# A helical minibinder against a Vibrio phospholipase

The binder covers a patch of a Vibrio phospholipase where loops present methionine and aromatic side chains, bordered by short helical stretches and charged residues. Its first two helices supply most of the contacts.

Target sequence: MSKLKELCKELENRFSTKFFVYLPKGYNERDEKWPLIISLHGSGERGTDLELLKKEGMPKLIEEGVEFPFVMVFPQCEKFSAWEPDRIKLLVDEIVDTYHVDQSRLYLTGYSLGGYGTWATAIKYPDLFAAIAPICGFAMLGDVARLSKIPVWTFHGENDEVMPYKFTEEIANIINKNGGNAKFTLYSDTGHNCWDEAYKSEDLYNWFTSYKKH

Starting binder: SFKKKFKEFAQELYKILSDAQKKAYKKGGYSSKKWRKKEKALAVLIFGYESNEDDKKILDIVNKLYKDNSEDKNDEPSKKIDKILRRFIKA

Computed backbone of the complex, before any changes:
């Protein structure tokens, strides 16, 4: 049976947002606070049918039986649109109010369109997340200095023809030049879909939990 | 093909907008609200066409970006954007 619970919330009467929630094994058995991952899907999963999210990324892995030691949330973006940072901020506020979440361990990731959303949200709310993992997205070069305080692990496929990897390489270099902490992984022989490899890596999840806000 | 030309257009637009935003940021004339609107439109153009997107909806986004750019055409980025939009529409 699916471990993804479907919810829909009106966030400050601005955003009607459908999302899946995943609760880690043992969540109801202990009175403890858990790390949170928000994961933003790509353009192909936009719509009104939340089941589309199960085709890719972490929701797909969860449906295949992978267990994660995180509270995880997977919102859906509308067709013909892109991620709004304010929607993600308000969603985080709702989740931390509803679930046993450790507010010092909030993490954001996303791929393709969701990679853009990950960058954009962290740029607008630079104090919200303890670490971010934007995958095969983009950010405007003038904004990346705002990420000098957030650990970043960004990923790209070498053969990506949707968004050339060198744009992500440049972003990582600018962050590091400004005293930030950006880790860049380039997958050889990989096109636009590099999130399959990234999200299967235990190193990513261990990397997230090695960071905590004070 | 249209899809290939559109992809090249979207990537070129990213480079122009990103360079222009970097310059505006340095000069102190940066308006985050104006740039966020263009940035969001660009994200839909770069990533959205690979889905089951309706060509008409993608064209609506391009036209809206063109209209917004016409309102800003006193600066160098607006002229560059107008040039690539005209080239794309011609194709």
């Amino acid at each position: 049976m699916s471990k993804l619970k479907e919810l829909c919330k009106e966030l400050e009467n601005r955003f009607s947002t459908k999302f899946f929630v995943y609760l880690p094994k043992g969540y109801n058995e202990r009175d403890e606070k858990w790390p949170l991952i928000i994961s933003l899907h790509g353009s192909g999963e936009r719509g009104t049918d939340l089941e589309l999210l199960k085709k890719e990324g972490m929701p797909k892995l969860i449906e295949e039986g992978v267990e994660f030691p995180f509270v995880m949330v997977f919102p859906q973006c509308e067709k013909f649109s892109a991620w709004e940072p304010d929607r993600i901020k308000l969603l985080v506020d709702e989740i931390v109010d509803t679930y046993h979440v450790d507010q010092s361990r909030l993490y954001l990731t996303g791929y393709s369109l969701g990679g853009y959303g990950t960058w954009a949200t962290a740029i607008k709310y630079p104090d919200l997340f303890a670490a971010i993992a934007p995958i095969c997205g983009f950010a405007m070069l003038g904004d990346v200095a705002r990420l000098s305080k957030i650990p970043v692990w960004t990923f790209h496929g070498e053969n990506d023809e949707v968004m050339p990897y060198k744009f992500t390489e440049e972003i990582a270099n600018i962050i590091n030049k400004n005293g930030g902490n950006a880790k860049f992984t380039l997958y050889s022989d990989t096109g636009h879909n590099c999130w399959d490899e990234a999200y299967k890596s235990e190193d990513l999840y261990n990397w997230f939990t090695s960071y905590k806000k004070h | 093909s249209f899809k290939k030309k559109f992809k090249e257009f979207a990537q070129e637009l990213y480079k122009i907008l990103s360079d222009a935003q970097k310059k505006a940021y340095k000069k102190g004339g940066y308006s985050s609200k104006k740039w966020r609107k263009k940035e969001k439109a660009l994200a839909v153009l770069i990533f959205g066409y690979e889905s089951n997107e309706d060509d008409k909806k993608i064209l609506d986004i391009v036209n809206k970006l063109y209209k917004d750019n016409s309102e800003d055409k006193n600066d160098e980025p607006s002229k560059k954007i107008d040039k690539i939009l005209r080239r794309f529409i011609k194709a």

All structures and outcomes here are computed, not measured, with each effect inferred by comparing predicted interfaces. Every variant is built on the baseline, the best design so far, and judged against it.

## The first helix and its neighbours

When introduced into this binder, p.Lys7Ile is predicted to impair binding. The lysine only grazes target Glu161, and isoleucine just brushes Glu161 and Val162. Giving up a positive charge near an acid, with little packing in return, may be the cost.

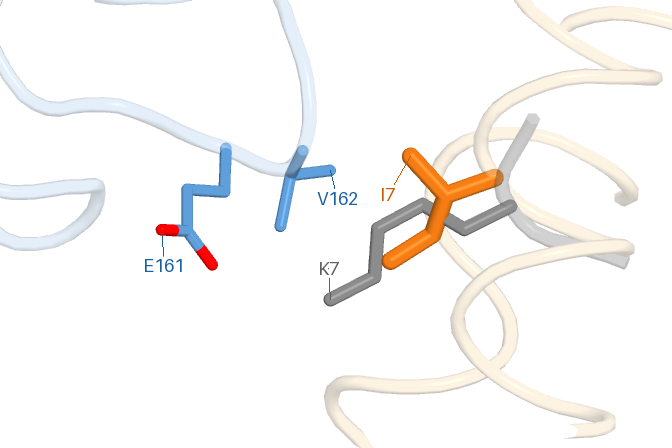
Close-up of p.Lys7Ile beside target Glu161 and Val162, with the old side chain gray, the new one orange and target residues blue. Here and below, any dashes link polar atoms that lie close in one sampled model; the description keeps to bonds found in a majority of the models.

In the model, p.Ala24Arg/p.Tyr25Phe seems to enhance affinity, and the pair enters the baseline. Binder position 24 makes no lasting contact before or after, and either ring at 25 merely skims target Gly142, so direct contacts do not explain the gain. In the adjoining binder loop, Tyr30 settles against target Ile123 and Lys124, and the Ser31 backbone hydrogen-bonds to target Asp143.

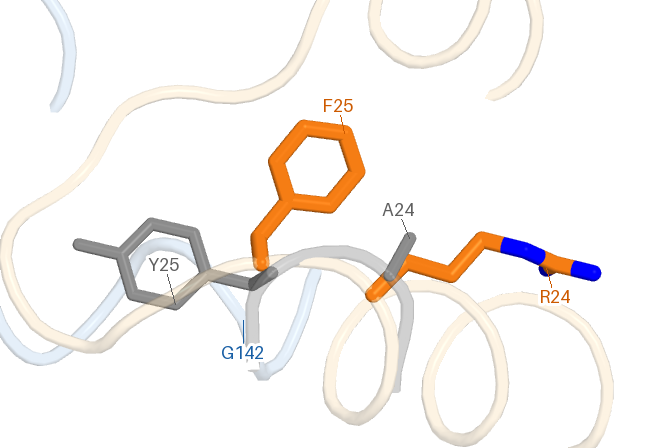
Close-up of p.Ala24Arg/p.Tyr25Phe with target Gly142.

Variant p.Gln21Ser/p.Glu39Gln, modelled against the target, shows a gain in affinity and becomes the baseline. Binder Ser21 still touches target Met140 and hydrogen-bonds to the Gly142 backbone, but drops the bond to Asp143. On the second helix, binder Gln39 stays against target Met140 and leaves Tyr116. Removing a negative charge near target Asp143 plausibly helps, though neither mutation is tested alone.

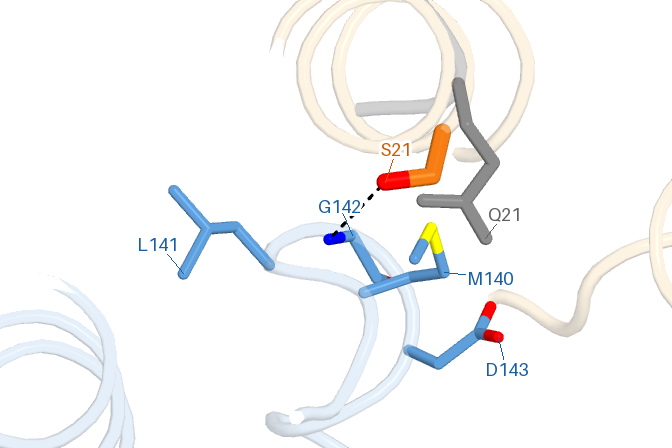
Close-up of p.Gln21Ser with target Met140, Leu141, Gly142 and Asp143.

## The tip of the second helix and the connecting loop

With p.Ser51Thr, the predicted complex seems about as tightly bound, and the baseline stands. Serine hydrogen-bonds to target Ser43, whereas threonine simply rests against Ser43 and Gly44. That bond appears dispensable, or the added packing makes up for it.

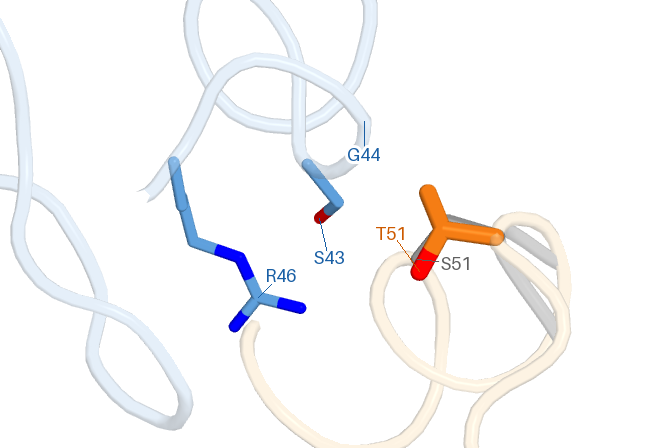
Close-up of p.Ser51Thr with target Ser43, Gly44 and Arg46.

If the binder takes on p.Gly29Glu, its engagement is expected to be enhanced, so this mutation is carried forward. The loop glycine makes only glancing contacts, while the glutamate hydrogen-bonds through its backbone to target Arg146. Because the bond uses the main chain, the benefit may come from a better-positioned loop, perhaps aided by a negative charge near the arginine.

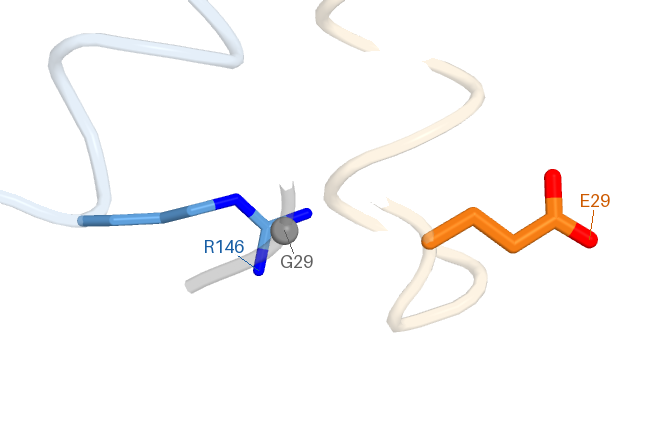
Close-up of p.Gly29Glu with target Arg146, the old binder superimposed on the new pose.

## Packing and polar contacts on both helices

For p.Leu17Ala, the model expects binding to fall sharply. Both side chains touch target Met140, but alanine offers much less nonpolar surface. Leucine probably fills the space beside the methionine and may also brace the binder's first helix.

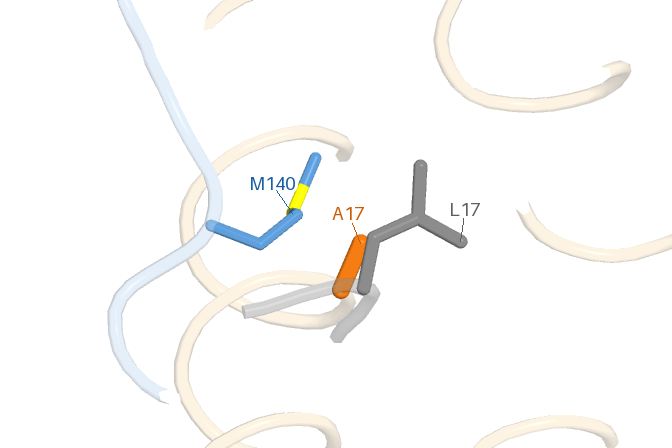
Close-up of p.Leu17Ala with target Met140.

Once introduced, p.Lys40Gln/p.Ser51Gly weakens predicted binding. Binder Lys40 lies against target Ala82 and forms a salt bridge with Glu84; glutamine substitutes a neutral hydrogen bond and leans on Tyr116. Binder Gly51 loses hold of target Ser43. Either the missing charge pair or glycine's flexibility in a helix could be responsible.

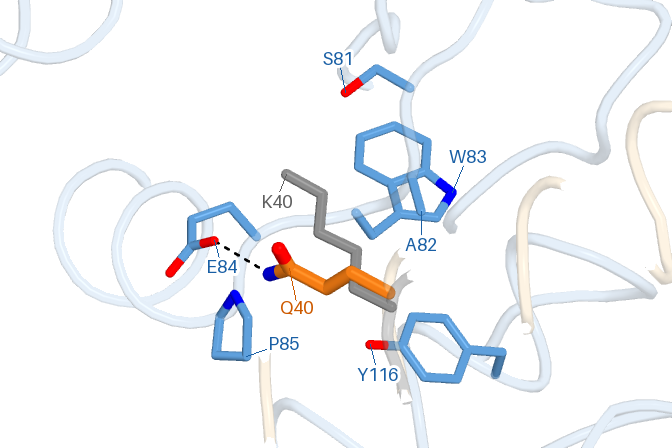
Close-up of p.Lys40Gln with target Ser81, Ala82, Glu84 and Tyr116.

The pair p.Lys22Leu/p.Ser51Asn seems to leave computed affinity roughly intact and is not adopted. Binder Leu22 extends lysine's contact with target Leu141 to Gly142 and Ile174, while binder Asn51 touches target Ser43 without hydrogen-bonding. Both positions look tolerant, although opposing effects could cancel.

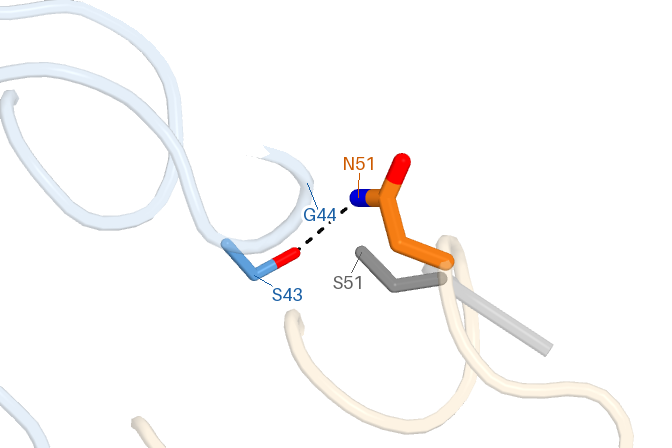
Close-up of p.Ser51Asn with target Ser43 and Gly44.

Variant p.Lys7Phe/p.Phe25Lys yields a predicted loss in affinity. Binder Phe7 trades a hydrogen bond to the target's Glu161 backbone for packing on Val162. In this baseline, binder Phe25 lies across target Gly142, Ala145, Arg146 and Asn178, whereas lysine finds no stable partner. A flat ring probably suits this surface better than a positive charge near arginine, but either mutation may contribute.

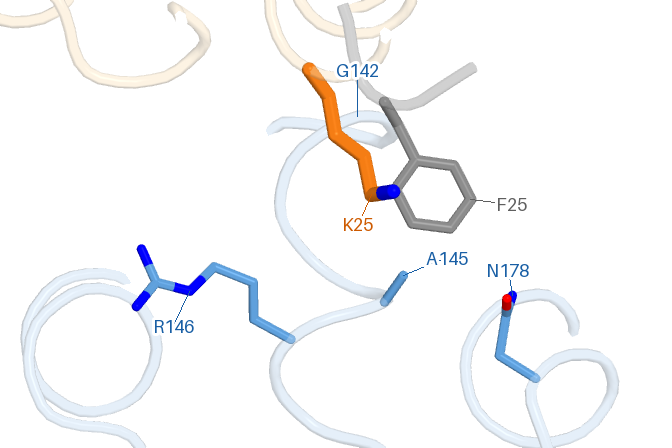
Close-up of p.Phe25Lys with target Gly142, Ala145, Arg146 and Asn178.

With p.Glu29Ile/p.Ile46Lys, the modelled complex seems far more loosely bound. Binder Ile29 retains the backbone bond to target Arg146. Binder position 46 abandons target Phe138, its lysine reaching Met163 and hydrogen-bonding to the Val162 backbone. Placing a charge among these hydrophobic residues is the likelier culprit, though the mutations are not separated.

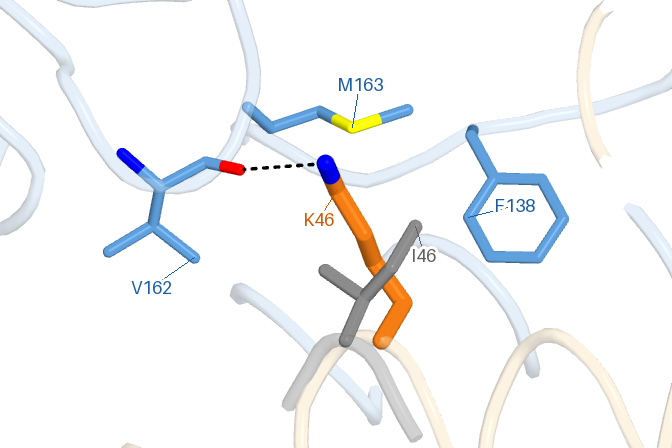
Close-up of p.Ile46Lys with target Phe138, Val162 and Met163.

If the binder acquires p.Leu17Val/p.Lys22Arg, its engagement is predicted to be severely impaired. Binder Arg22 stays on target Leu141 and adds a salt bridge to Glu170, but binder Val17 contacts target Phe138 instead of Met140. Together with the alanine result, this suggests that position 17 needs leucine's reach.

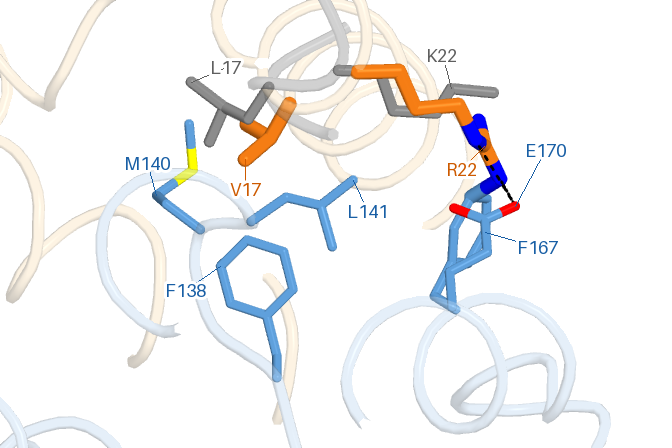
Close-up of p.Leu17Val/p.Lys22Arg with target Phe138, Met140, Leu141 and Glu170, the old binder superimposed on the new pose.

For p.Phe25Val/p.Phe47Tyr, the model expects binding to drop. Binder Val25 loses the ring's contacts, probably because it is too short. Binder Tyr47 stays in the pocket lined by target Ser112, Leu113, Phe138, Val162 and His192, giving up Gly137 and hydrogen-bonding to the Cys136 backbone. The new bond does not rescue the pair, but tyrosine's own effect is unresolved.

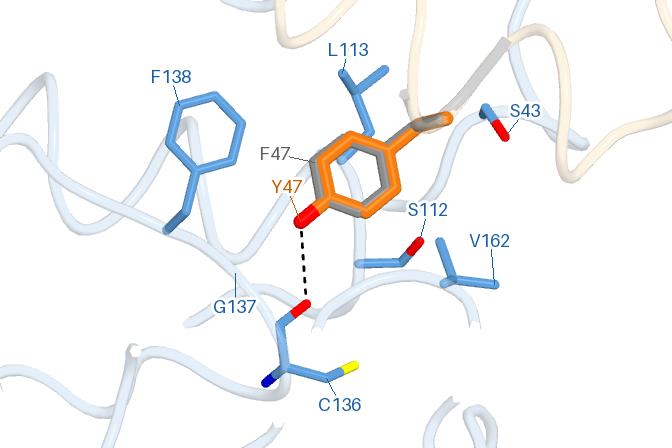
Close-up of p.Phe47Tyr with target Ser112, Leu113, Cys136, Gly137, Phe138 and Val162.

## Around target Asp143 and Met140

When placed in the binder's loop, p.Ser31Pro has little effect on predicted binding, leaving the baseline unchanged. Proline rests against target Asp143 where serine made a hydrogen bond. Binder Arg24 gains a salt bridge to that aspartate, which may offset this loss and that of the backbone bond from binder Glu29 to target Arg146.

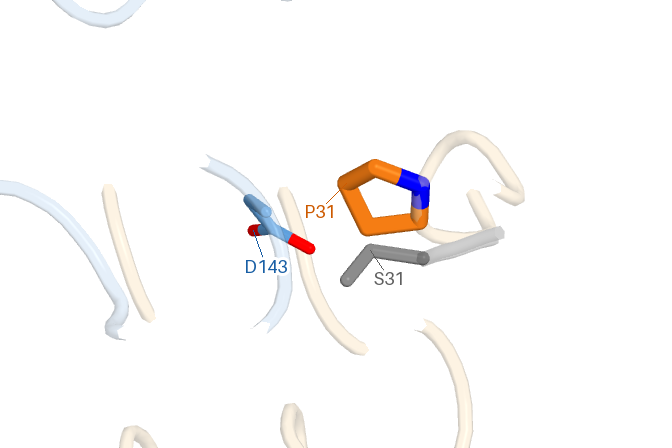
Close-up of p.Ser31Pro with target Asp143.

The combination p.Arg24Glu/p.Gln39Glu seems to diminish modelled affinity greatly. Binder position 24 goes from marginal contact to none. Binder Gln39 hydrogen-bonds to target Asp143 in this baseline; glutamate keeps the packing on Met140 but puts a like charge beside the aspartate. Repulsion fits the earlier gain when this acid was removed, though the charge reversal at 24 may also matter.

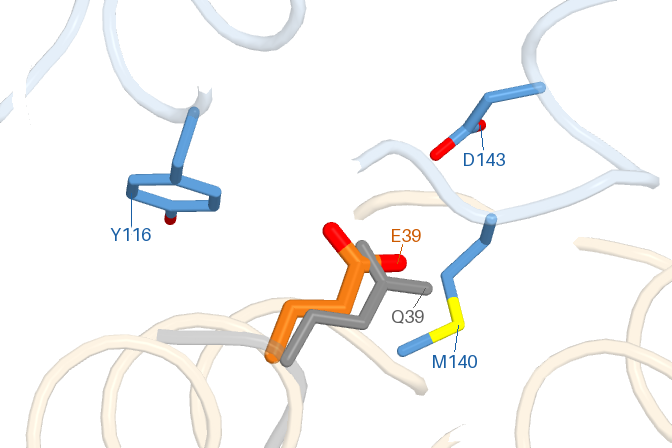
Close-up of p.Gln39Glu with target Tyr116, Met140 and Asp143.

Variant p.Tyr14Met/p.Ser21Trp gives a large predicted loss in affinity. Binder Tyr14 packs against target Phe138, Met140, Met163 and Phe167 and hydrogen-bonds to the Ala139 backbone; methionine keeps only Met163 and Phe167. Binder Trp21 still touches target Met140 and Gly142 but loses the bond to the latter's backbone. Lost aromatic packing and crowding at 21 are both plausible causes.

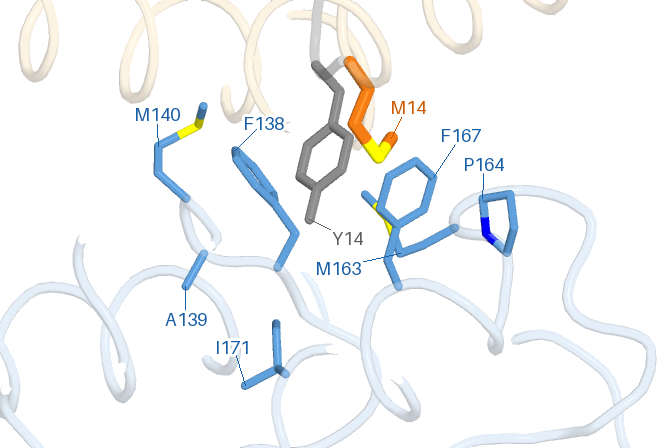
Close-up of p.Tyr14Met with target Phe138, Ala139, Met140, Met163 and Phe167.

## The interface as a whole

The best design carries p.Gln21Ser/p.Ala24Arg/p.Tyr25Phe/p.Gly29Glu/p.Glu39Gln. It is predicted to bind far better than the starting binder, with a confidently modelled interface.

Final binder: SFKKKFKEFAQELYKILSDASKKRFKKGEYSSKKWRKKQKALAVLIFGYESNEDDKKILDIVNKLYKDNSEDKNDEPSKKIDKILRRFIKA

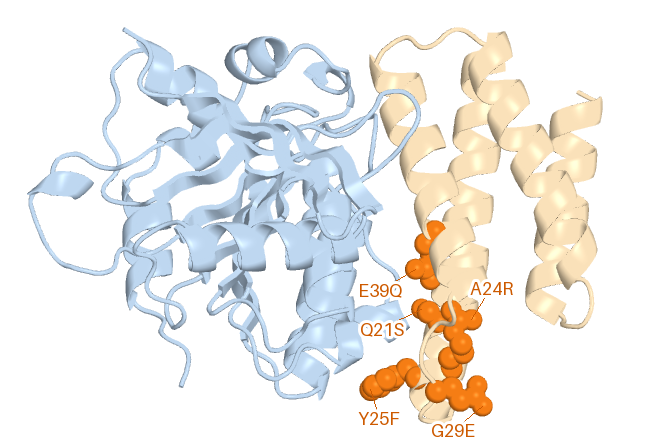
The whole final complex, with the target pale blue, the binder pale orange and side chains that differ from the start as orange spheres.

The predictions favor close hydrophobic coverage of target Phe138 and Met140, supplied by binder Tyr14, Leu17, Leu42, Ala43 and Ile46. Binder Phe47 fills the pocket beside target His192, and Phe25 covers the surface near target Ala145. Leucine at 17 has the most direct support, since the other tested positions in this group change only in pairs.

Around that core, the models favor binder Lys7 near target Glu161, Lys40 opposite target Glu84, a small polar residue at 21, neutral Gln39 beside target Asp143, and Glu29 in the loop by target Arg146. Binder positions 22, 31 and 51 allow some variation. The predictions argue against shortening Leu17, removing the rings at 14 and 25, putting a charge at 46, or placing an acid near target Asp143.